Biochemist: The target is bacterial large ribosomal subunit protein uL22: MSEKVRALHKNSNISPQKAGLMADAIRGLNVDRAIAVLALSPTKSARLYEKVLKSAIANAEQNHGLDVDALFVSEAKADAGMTLKRFRPKGMGRMRKRFHRHSHLTVSVSERG

The starting binder is an antibody Fv: VH: QVQLQESGPGLVKPSETLSLTCTVSGFSVSRASWHWVRQAPGKGLEWLGVIHSNGRTYYNTPFTSRLTISVDTSKNQFSLKLSSVTAADTAVYYCARSHIILLDHWGQGTLVTVSS VL: EIVLTQSPDFQSVTPKEKVTITCRASQSVEIFLHWYQQKPDQSPKLLIKHARVLVSGIPSRFSGSGSGTDFTLTINSLEAEDAATYYCQQNNNLLWTFGQGTKLEIK

In silico complex, binder last:
């Protein structure tokens, strides 16, 4: 069984739907390709997953002594975190409810067998 | 500082096996991927292959039947064996470390001549 | 197998001049194209990674561009120390390849 080395960033300011699209894009990729995908994507979710992926790689290298060149993204997911309610003017004296959704971002890396 | 140093015979006879060792200092050979690259005199660079820390190897197509890359963790070394050599295998041989699939440290290179 | 063809093979250049070296891949390598510098009797040194990203410690006069099949290395104001052979290299797949090299000499 390949060892999974995980990183988690709780309550990131991004919706689970948007974060999930980025997670899908990097899942299963070798870590160097995943880094390139994230670096070239202009989205907020890419910046957030960059941080999580770098943490997983650093943990694998420094704490588990793993060869980064042998790693792939074995897990990438976004789970619903907290939701904040915000109110914004709608015009004509009305207020519109806004939801600021957050996500728990997970990236795990593992050695390929 | 990470340092790599190639060693081995500078002269090998045709049909014999070319054997080189790369000694790694300042870094554990078990924590990275290790490559061999060669350069025939006056020619360009040619990638030979890689060994990953999990023991998995990948060799350039012309060398799949002749090339073996292996690691000796007790000596902090990795090595190259190239069987059935000819004059076409005369080259400077470099060992190198990769980090995030980029060759960031190279040895100084050693010339191996294949001649009777 | 992905073949990398560099142009030119050789160029004699004047200091302070802008120099452009190209690398064309036989099939797409996306952004997985890297540039190395090799001075006489020395091992290669990585200059540019992922087509465009300057490696730490490399002078800002070096830059890279391109994606897919067509890539360029540029030296904006050539220095005498830049006399060397330059190689492109791809690792878009497991079988790494180098270009044939471009030698730069100072007039």
């Amino acid at each position: 069984m390949s060892e999974k080395v995980r990183a988690l960033h709780k309550n990131s300011n991004i919706s689970p739907q948007k974060a999930g699209l980025m997670a899908d894009a990097i899942r299963g990729l070798n870590v160097d390709r995943a880094i390139a995908v994230l670096a070239l994507s202009p989205t907020k979710s890419a910046r957030l997953y960059e941080k999580v992926l770098k943490s997983a790689i650093a943990n694998a290298e420094q704490n588990h002594g793993l060869d980064v060149d042998a790693l792939f993204v074995s897990e990438a997911k976004a789970d619903a975190g907290m939701t904040l309610k915000r109110f914004r003017p709608k015009g004509m004296g009305r207020m519109r409810k806004r939801f600021h959704r957050h996500s728990h971002l997970t990236v795990s890396v593992s050695e390929r067998g | 500082q990470v340092q790599l140093q190639e060693s081995g015979p500078g002269l090998v006879k045709p049909s014999e096996t070319l054997s080189l060792t790369c000694t790694v200092s300042g870094f554990s050979v078990s924590r990275a991927s290790w490559h061999w690259v060669r350069q025939a005199p006056g020619k360009g660079l040619e990638w030979l292959g890689v060994i990953h820390s999990n023991g998995r190897t990948y060799y350039n197509t012309p060398f799949t039947s002749r090339l073996t890359i292996s690691v000796d963790t007790s000596k902090n070394q990795f090595s190259l064996k190239l069987s059935s050599v000819t004059a076409a295998d005369t080259a400077v041989y470099y060992c190198a470390r990769s980090h995030i699939i980029l060759l960031d440290h190279w040895g100084q290179g050693t010339l191996v001549t294949v001649s009777s | 197998e992905i073949v990398l063809t560099q142009s030119p093979d050789f160029q004699s250049v004047t200091p302070k001049e802008k120099v452009t070296i190209t690398c064309r891949a036989s099939q797409s390598v996306e952004i997985f194209l890297h540039w190395y510098q090799q001075k006489p009797d020395q091992s290669p040194k990585l200059l540019i990674k992922h087509a465009r990203v300057l490696v730490s410690g490399i002078p800002s006069r070096f830059s890279g561009s391109g994606s897919g099949t067509d890539f360029t290395l540029t030296i904006n104001s050539l220095e005498a120390e830049d006399a060397a052979t330059y190689y492109c290299q791809q690792n878009n797949n497991l079988l790494w390849t180098f270009g044939q090299g471009t030698k730069l000499e100072i007039k």

Where do they meet?

Structural biologist: The site spans a helical stretch of the target from Val31 to Leu40, plus a region from Ile57 to Asp69 that includes a short loop. H: and L: mark the antibody's heavy and light chains, each numbered sequentially, and unprefixed residues are the target's. The structures and effects I describe are a model's predictions, plausible but not experimentally verified.

Biochemist: The first candidate changes H:isoleucine 101 to lysine. In CDR-H3, the isoleucine rests against Asp32 and Asp69, and its backbone hydrogen-bonds to Asp69. What happens?

Structural biologist: Predicted affinity is higher, so this becomes the incumbent, the design that further mutations build on. Lysine keeps those contacts and adds a salt bridge to Asp32. A positive charge probably suits this acidic patch.

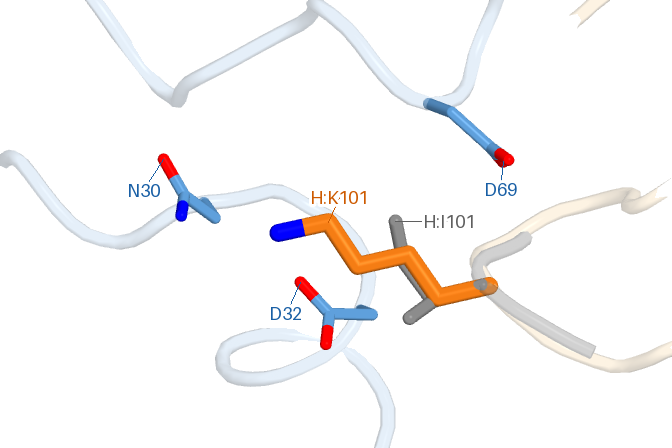
H:isoleucine 101 to lysine near Asp32 and Asp69, with the old side chain gray, the new one orange and target residues blue. These views use one predicted model apiece and draw its polar contacts as dashes; some don't hold up in repeat predictions, and the text doesn't count them.

Biochemist: What about L:isoleucine 31 to valine? This CDR-L1 residue touches Ala36 and Leu40.

Structural biologist: That gives higher predicted affinity and is carried forward. Valine touches only Leu40. It may fit more comfortably against the helix, though the contacts alone don't explain the gain.

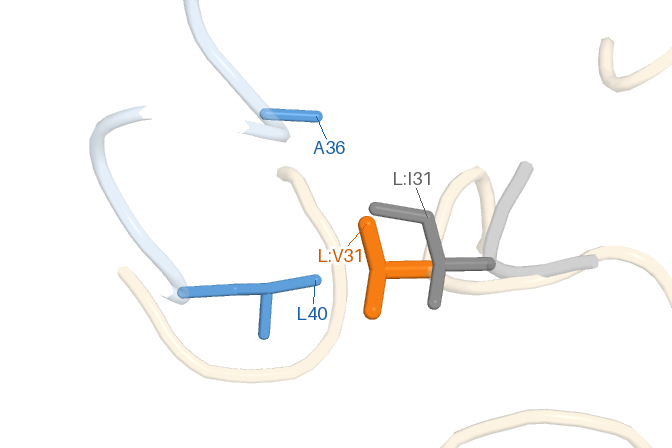
L:isoleucine 31 to valine, beside Ala36 and Leu40.

Biochemist: Take H:serine 53 to tyrosine with H:serine 98 to aspartate. The serines hydrogen-bond to Asp67 and Asp69, respectively.

Structural biologist: Predicted affinity is far lower than the incumbent's. The antibody shifts, H:Tyr53 meets Glu61 and Val68, H:Asp98 has no lasting contact, and H:Ser33 loses both aspartates. Extra bulk and charge repulsion are plausible causes, but their effects can't be separated here.

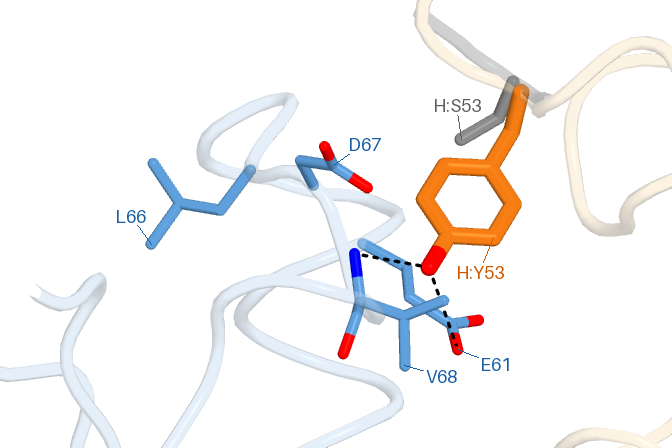
H:serine 53 to tyrosine near Glu61, Asp67 and Val68, with the old binder superimposed on the new pose.

Biochemist: And L:tryptophan 96 to phenylalanine, in CDR-L3? The tryptophan makes no consistent target contact.

Structural biologist: The candidate has lower predicted affinity, so tryptophan stays. Phenylalanine makes no consistent contact either, leaving the loss unexplained. Perhaps the larger ring supports the antibody's own loops.

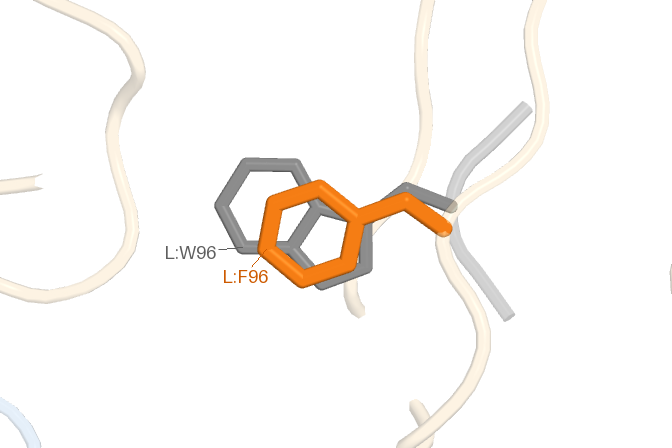
L:tryptophan 96 to phenylalanine, with no target residue close enough to show.

Biochemist: Suppose H:serine 53 to histidine accompanies H:serine 98 to leucine, replacing those partners of Asp67 and Asp69.

Structural biologist: Predicted affinity is much lower, and the pair is dropped. Histidine still hydrogen-bonds to Asp67 and reaches Ala70, but leucine only leans on Asp69, and H:Lys101 loses its salt bridge. Covering a carboxylate with hydrocarbon may be costly, though either mutation could be responsible.

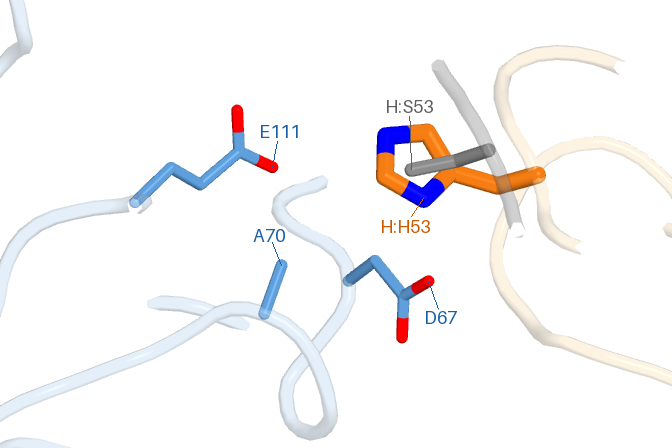
H:serine 53 to histidine, with Asp67, Ala70 and Glu111.

Biochemist: How does H:serine 98 to glycine fare alone, given the serine's hydrogen bond to Asp69?

Structural biologist: It comes out lower in predicted affinity. Glycine hardly reaches Asp69, and H:Ser33 switches its hydrogen bond from Asp67 to Asp69. That suggests the H:Ser98 hydroxyl helps organize this polar network, and the incumbent keeps it.

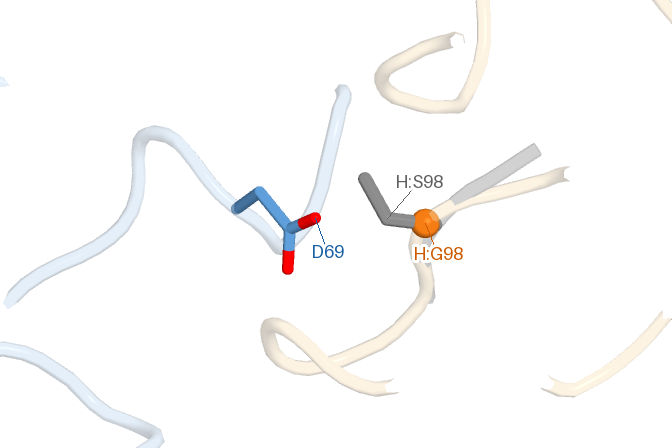
H:serine 98 to glycine, beside Asp69.

Biochemist: Its neighbor hydrogen-bonds to Glu61 and lies against Glu61 and Val68. What does H:histidine 99 to methionine do?

Structural biologist: It leaves predicted affinity far lower, so histidine remains. Methionine retains only the Val68 contact. It cannot donate a hydrogen bond to Glu61, which likely accounts for the loss.

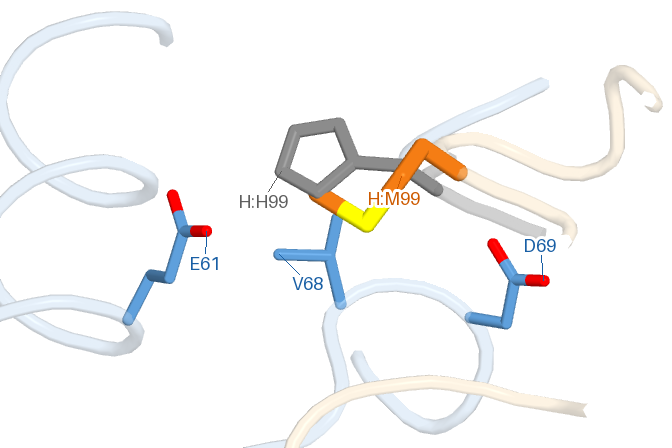
H:histidine 99 to methionine, with Glu61, Val68 and Asp69.

Biochemist: Another candidate combines H:tyrosine 58 to aspartate, in CDR-H2, with L:leucine 95 to proline, in CDR-L3. Neither original residue steadily touches the target.

Structural biologist: Predicted affinity is higher, and both mutations join the incumbent. Neither new residue engages the target, so contacts offer no explanation. Proline might stiffen its loop, but neither mutation can be credited individually.

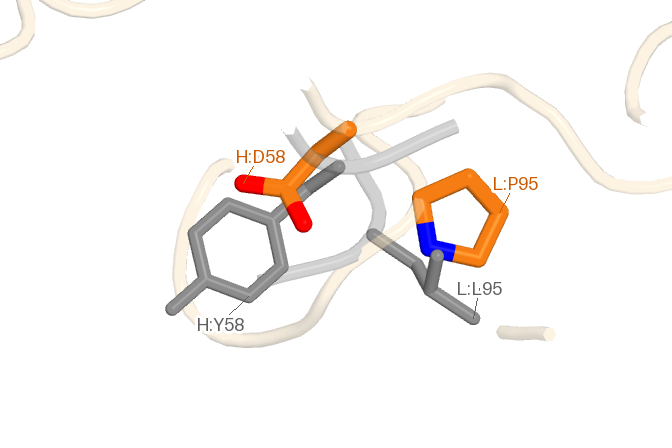
H:tyrosine 58 to aspartate and L:leucine 95 to proline, with no target residue near enough to draw.

Biochemist: In CDR-H1, what about H:arginine 31 to asparagine? The arginine sits against Gly65 in the target's loop.

Structural biologist: Predicted affinity is essentially unchanged, and the incumbent stands. Asparagine keeps that contact and hydrogen-bonds to Gly65's backbone. H:Ser33 gains a backbone hydrogen bond to Asp67, while H:Ile100 loses touch with Val68, so gains and losses may cancel.

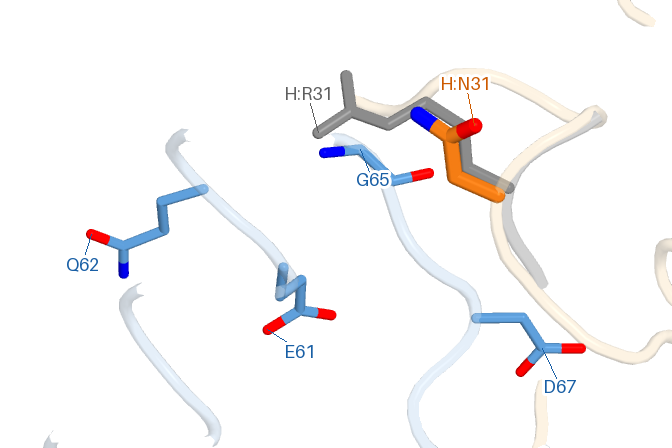
H:arginine 31 to asparagine, near Glu61, Gly65 and Asp67.

Biochemist: And L:valine 53 to threonine, at a CDR-L2 position without persistent target contact?

Structural biologist: The two are about level in predicted affinity, so valine stays. Threonine is similar in size and also forms no steady contact, which probably makes its hydroxyl unimportant.

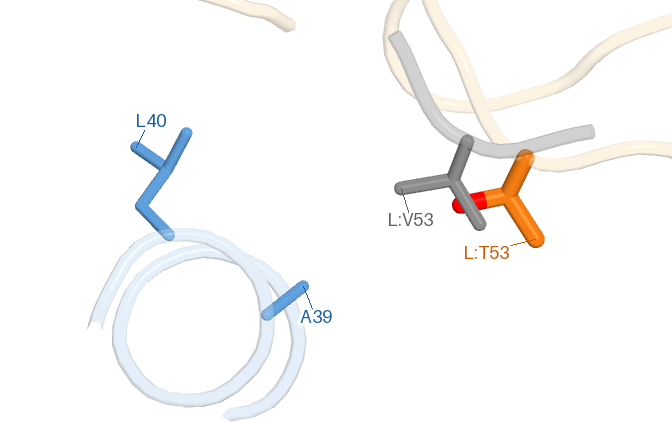
L:valine 53 to threonine, with Ala39 and Leu40.

Biochemist: Consider H:isoleucine 100 to glutamate. This CDR-H3 residue nestles among Val31, Asp32, Ile57 and Val68, with its backbone hydrogen-bonded to Asp69.

Structural biologist: Here predicted affinity is lower, and isoleucine is retained. Glutamate preserves the backbone bond but trades the other contacts for Ile35. A largely hydrophobic patch bordered by acids is likely a poor home for a negative charge.

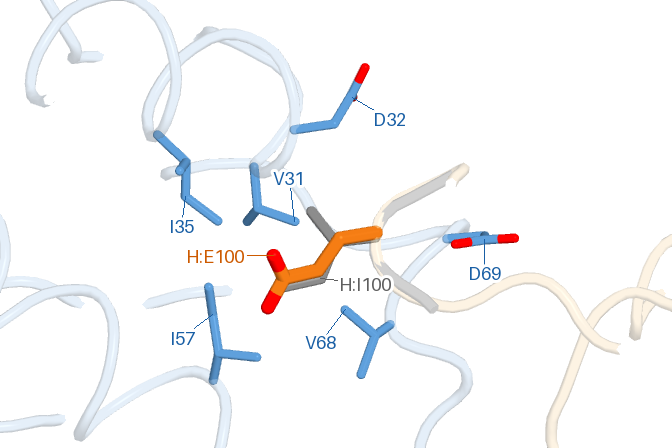
H:isoleucine 100 to glutamate, among Val31, Ile35, Ile57 and Val68.

Biochemist: What follows from L:phenylalanine 32 to aspartate? The CDR-L1 ring lies against Arg33 and Ala36.

Structural biologist: Lower predicted affinity, so it isn't kept. Aspartate forms a salt bridge with Arg33, but the Ala36 contact disappears, as does L:Asn92's hydrogen bond to Arg33. The charge pair apparently cannot replace the ring's broad packing.

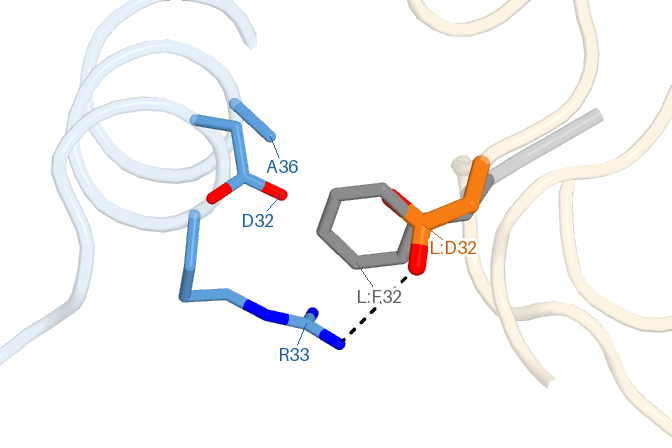
L:phenylalanine 32 to aspartate, with Asp32, Arg33 and Ala36.

Biochemist: And replacing that same ring through L:phenylalanine 32 to arginine?

Structural biologist: Against the incumbent, predicted affinity is much lower, so phenylalanine stays. Arginine makes a salt bridge to Asp32 but loses Ala36 and presses against the target's Arg33. Repulsion probably compounds the loss of the ring.

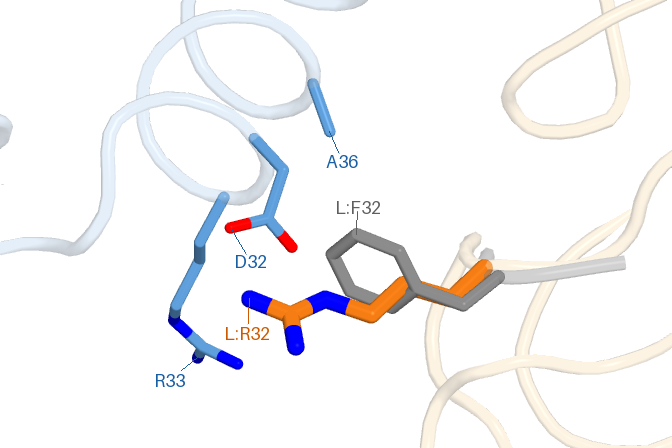
L:phenylalanine 32 to arginine, with Asp32, Arg33 and Ala36.

Biochemist: How about H:serine 33 to histidine? This CDR-H1 serine hydrogen-bonds to Asp67 and touches Asp69.

Structural biologist: The candidate is set aside with far lower predicted affinity. Histidine hydrogen-bonds to both aspartates, but H:Ser98 loses its bond to Asp69 and H:Arg31 leaves Gly65. The larger side chain seems to gain contacts at its neighbors' expense.

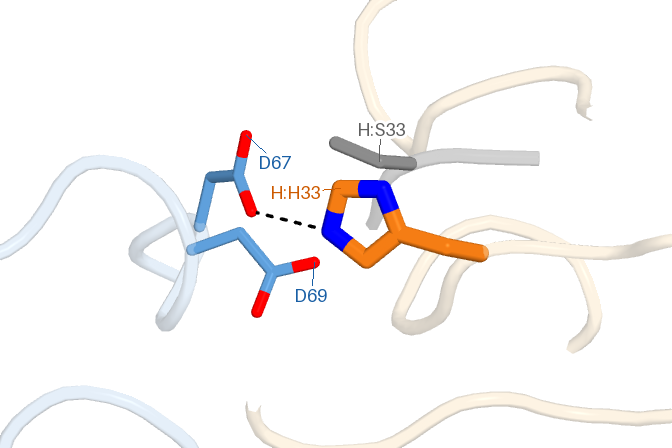
H:serine 33 to histidine, beside Asp67 and Asp69.

Biochemist: What of L:arginine 52 to alanine, in CDR-L2? The arginine just grazes Leu40.

Structural biologist: Predicted affinity holds roughly steady, and the incumbent remains. Alanine also only brushes Leu40, suggesting that this side chain contributes little.

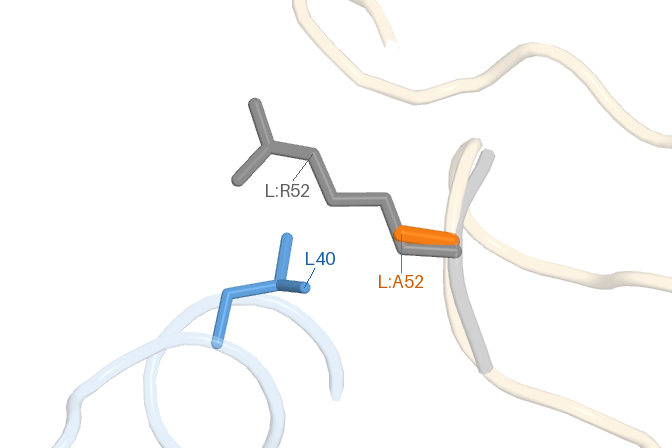
L:arginine 52 to alanine, near Leu40.

Biochemist: And H:alanine 32 to isoleucine, in CDR-H1? The alanine has only glancing contact with Asp67.

Structural biologist: Predicted affinity is far lower, so alanine stays. Isoleucine reaches Val68, but H:Ser33 loses contact with Asp69. The branched side chain may crowd the loop and disturb that serine.

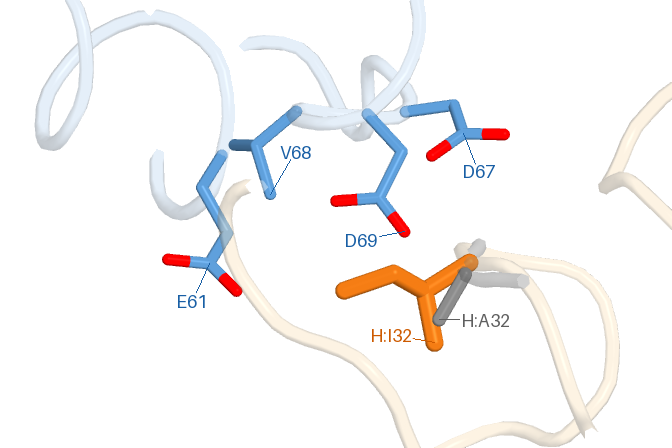
H:alanine 32 to isoleucine, near Asp67, Val68 and Asp69.

Biochemist: Which design comes out best overall?

Structural biologist: The one combining H:isoleucine 101 to lysine, L:isoleucine 31 to valine, H:tyrosine 58 to aspartate and L:leucine 95 to proline. Its predicted affinity is far higher than the starting design's, and its interface is modelled with confidence.

Its sequence is: VH: QVQLQESGPGLVKPSETLSLTCTVSGFSVSRASWHWVRQAPGKGLEWLGVIHSNGRTDYNTPFTSRLTISVDTSKNQFSLKLSSVTAADTAVYYCARSHIKLLDHWGQGTLVTVSS VL: EIVLTQSPDFQSVTPKEKVTITCRASQSVEVFLHWYQQKPDQSPKLLIKHARVLVSGIPSRFSGSGSGTDFTLTINSLEAEDAATYYCQQNNNLPWTFGQGTKLEIK

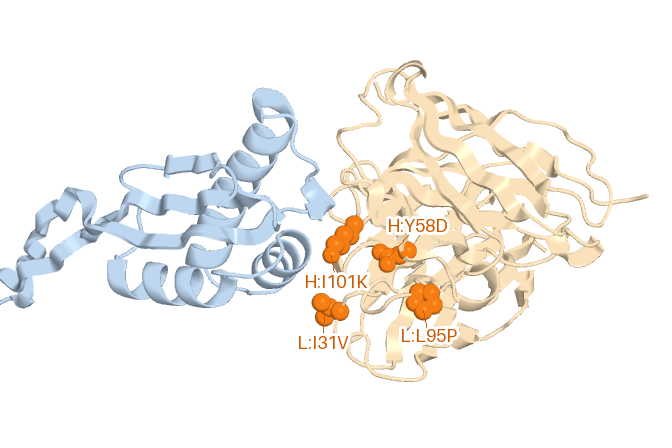
The whole final complex, with the target pale blue, the binder pale orange and side chains that differ from the start as orange spheres.

Biochemist: So what does this target want from a binder?

Structural biologist: Around Asp67 and Asp69, the predictions favor small hydrogen-bonding side chains: H:Ser33, H:Ser98 and probably H:Ser53, which is only changed in paired mutations. They favor H:His99 as a partner for Glu61, and hydrophobic H:Ile100 against Val31, Ile57 and Val68. Positive H:Lys101 suits the patch between Asp32 and Asp69, although its salt bridge isn't evident in the final model.

Along the helix, they prefer compact L:Val31 at Leu40 and aromatic L:Phe32 over Arg33 and Ala36, while L:Glu30 and L:Asn92 give Arg33 polar partners. Away from direct contact, they favor L:Trp96 and the combination of H:Asp58 with L:Pro95.

They argue against bulk in place of H:Ala32 or H:Ser33, an acid in place of H:Ile100, either charge in place of L:Phe32, and giving up the hydrogen bonds of H:Ser98 or H:His99.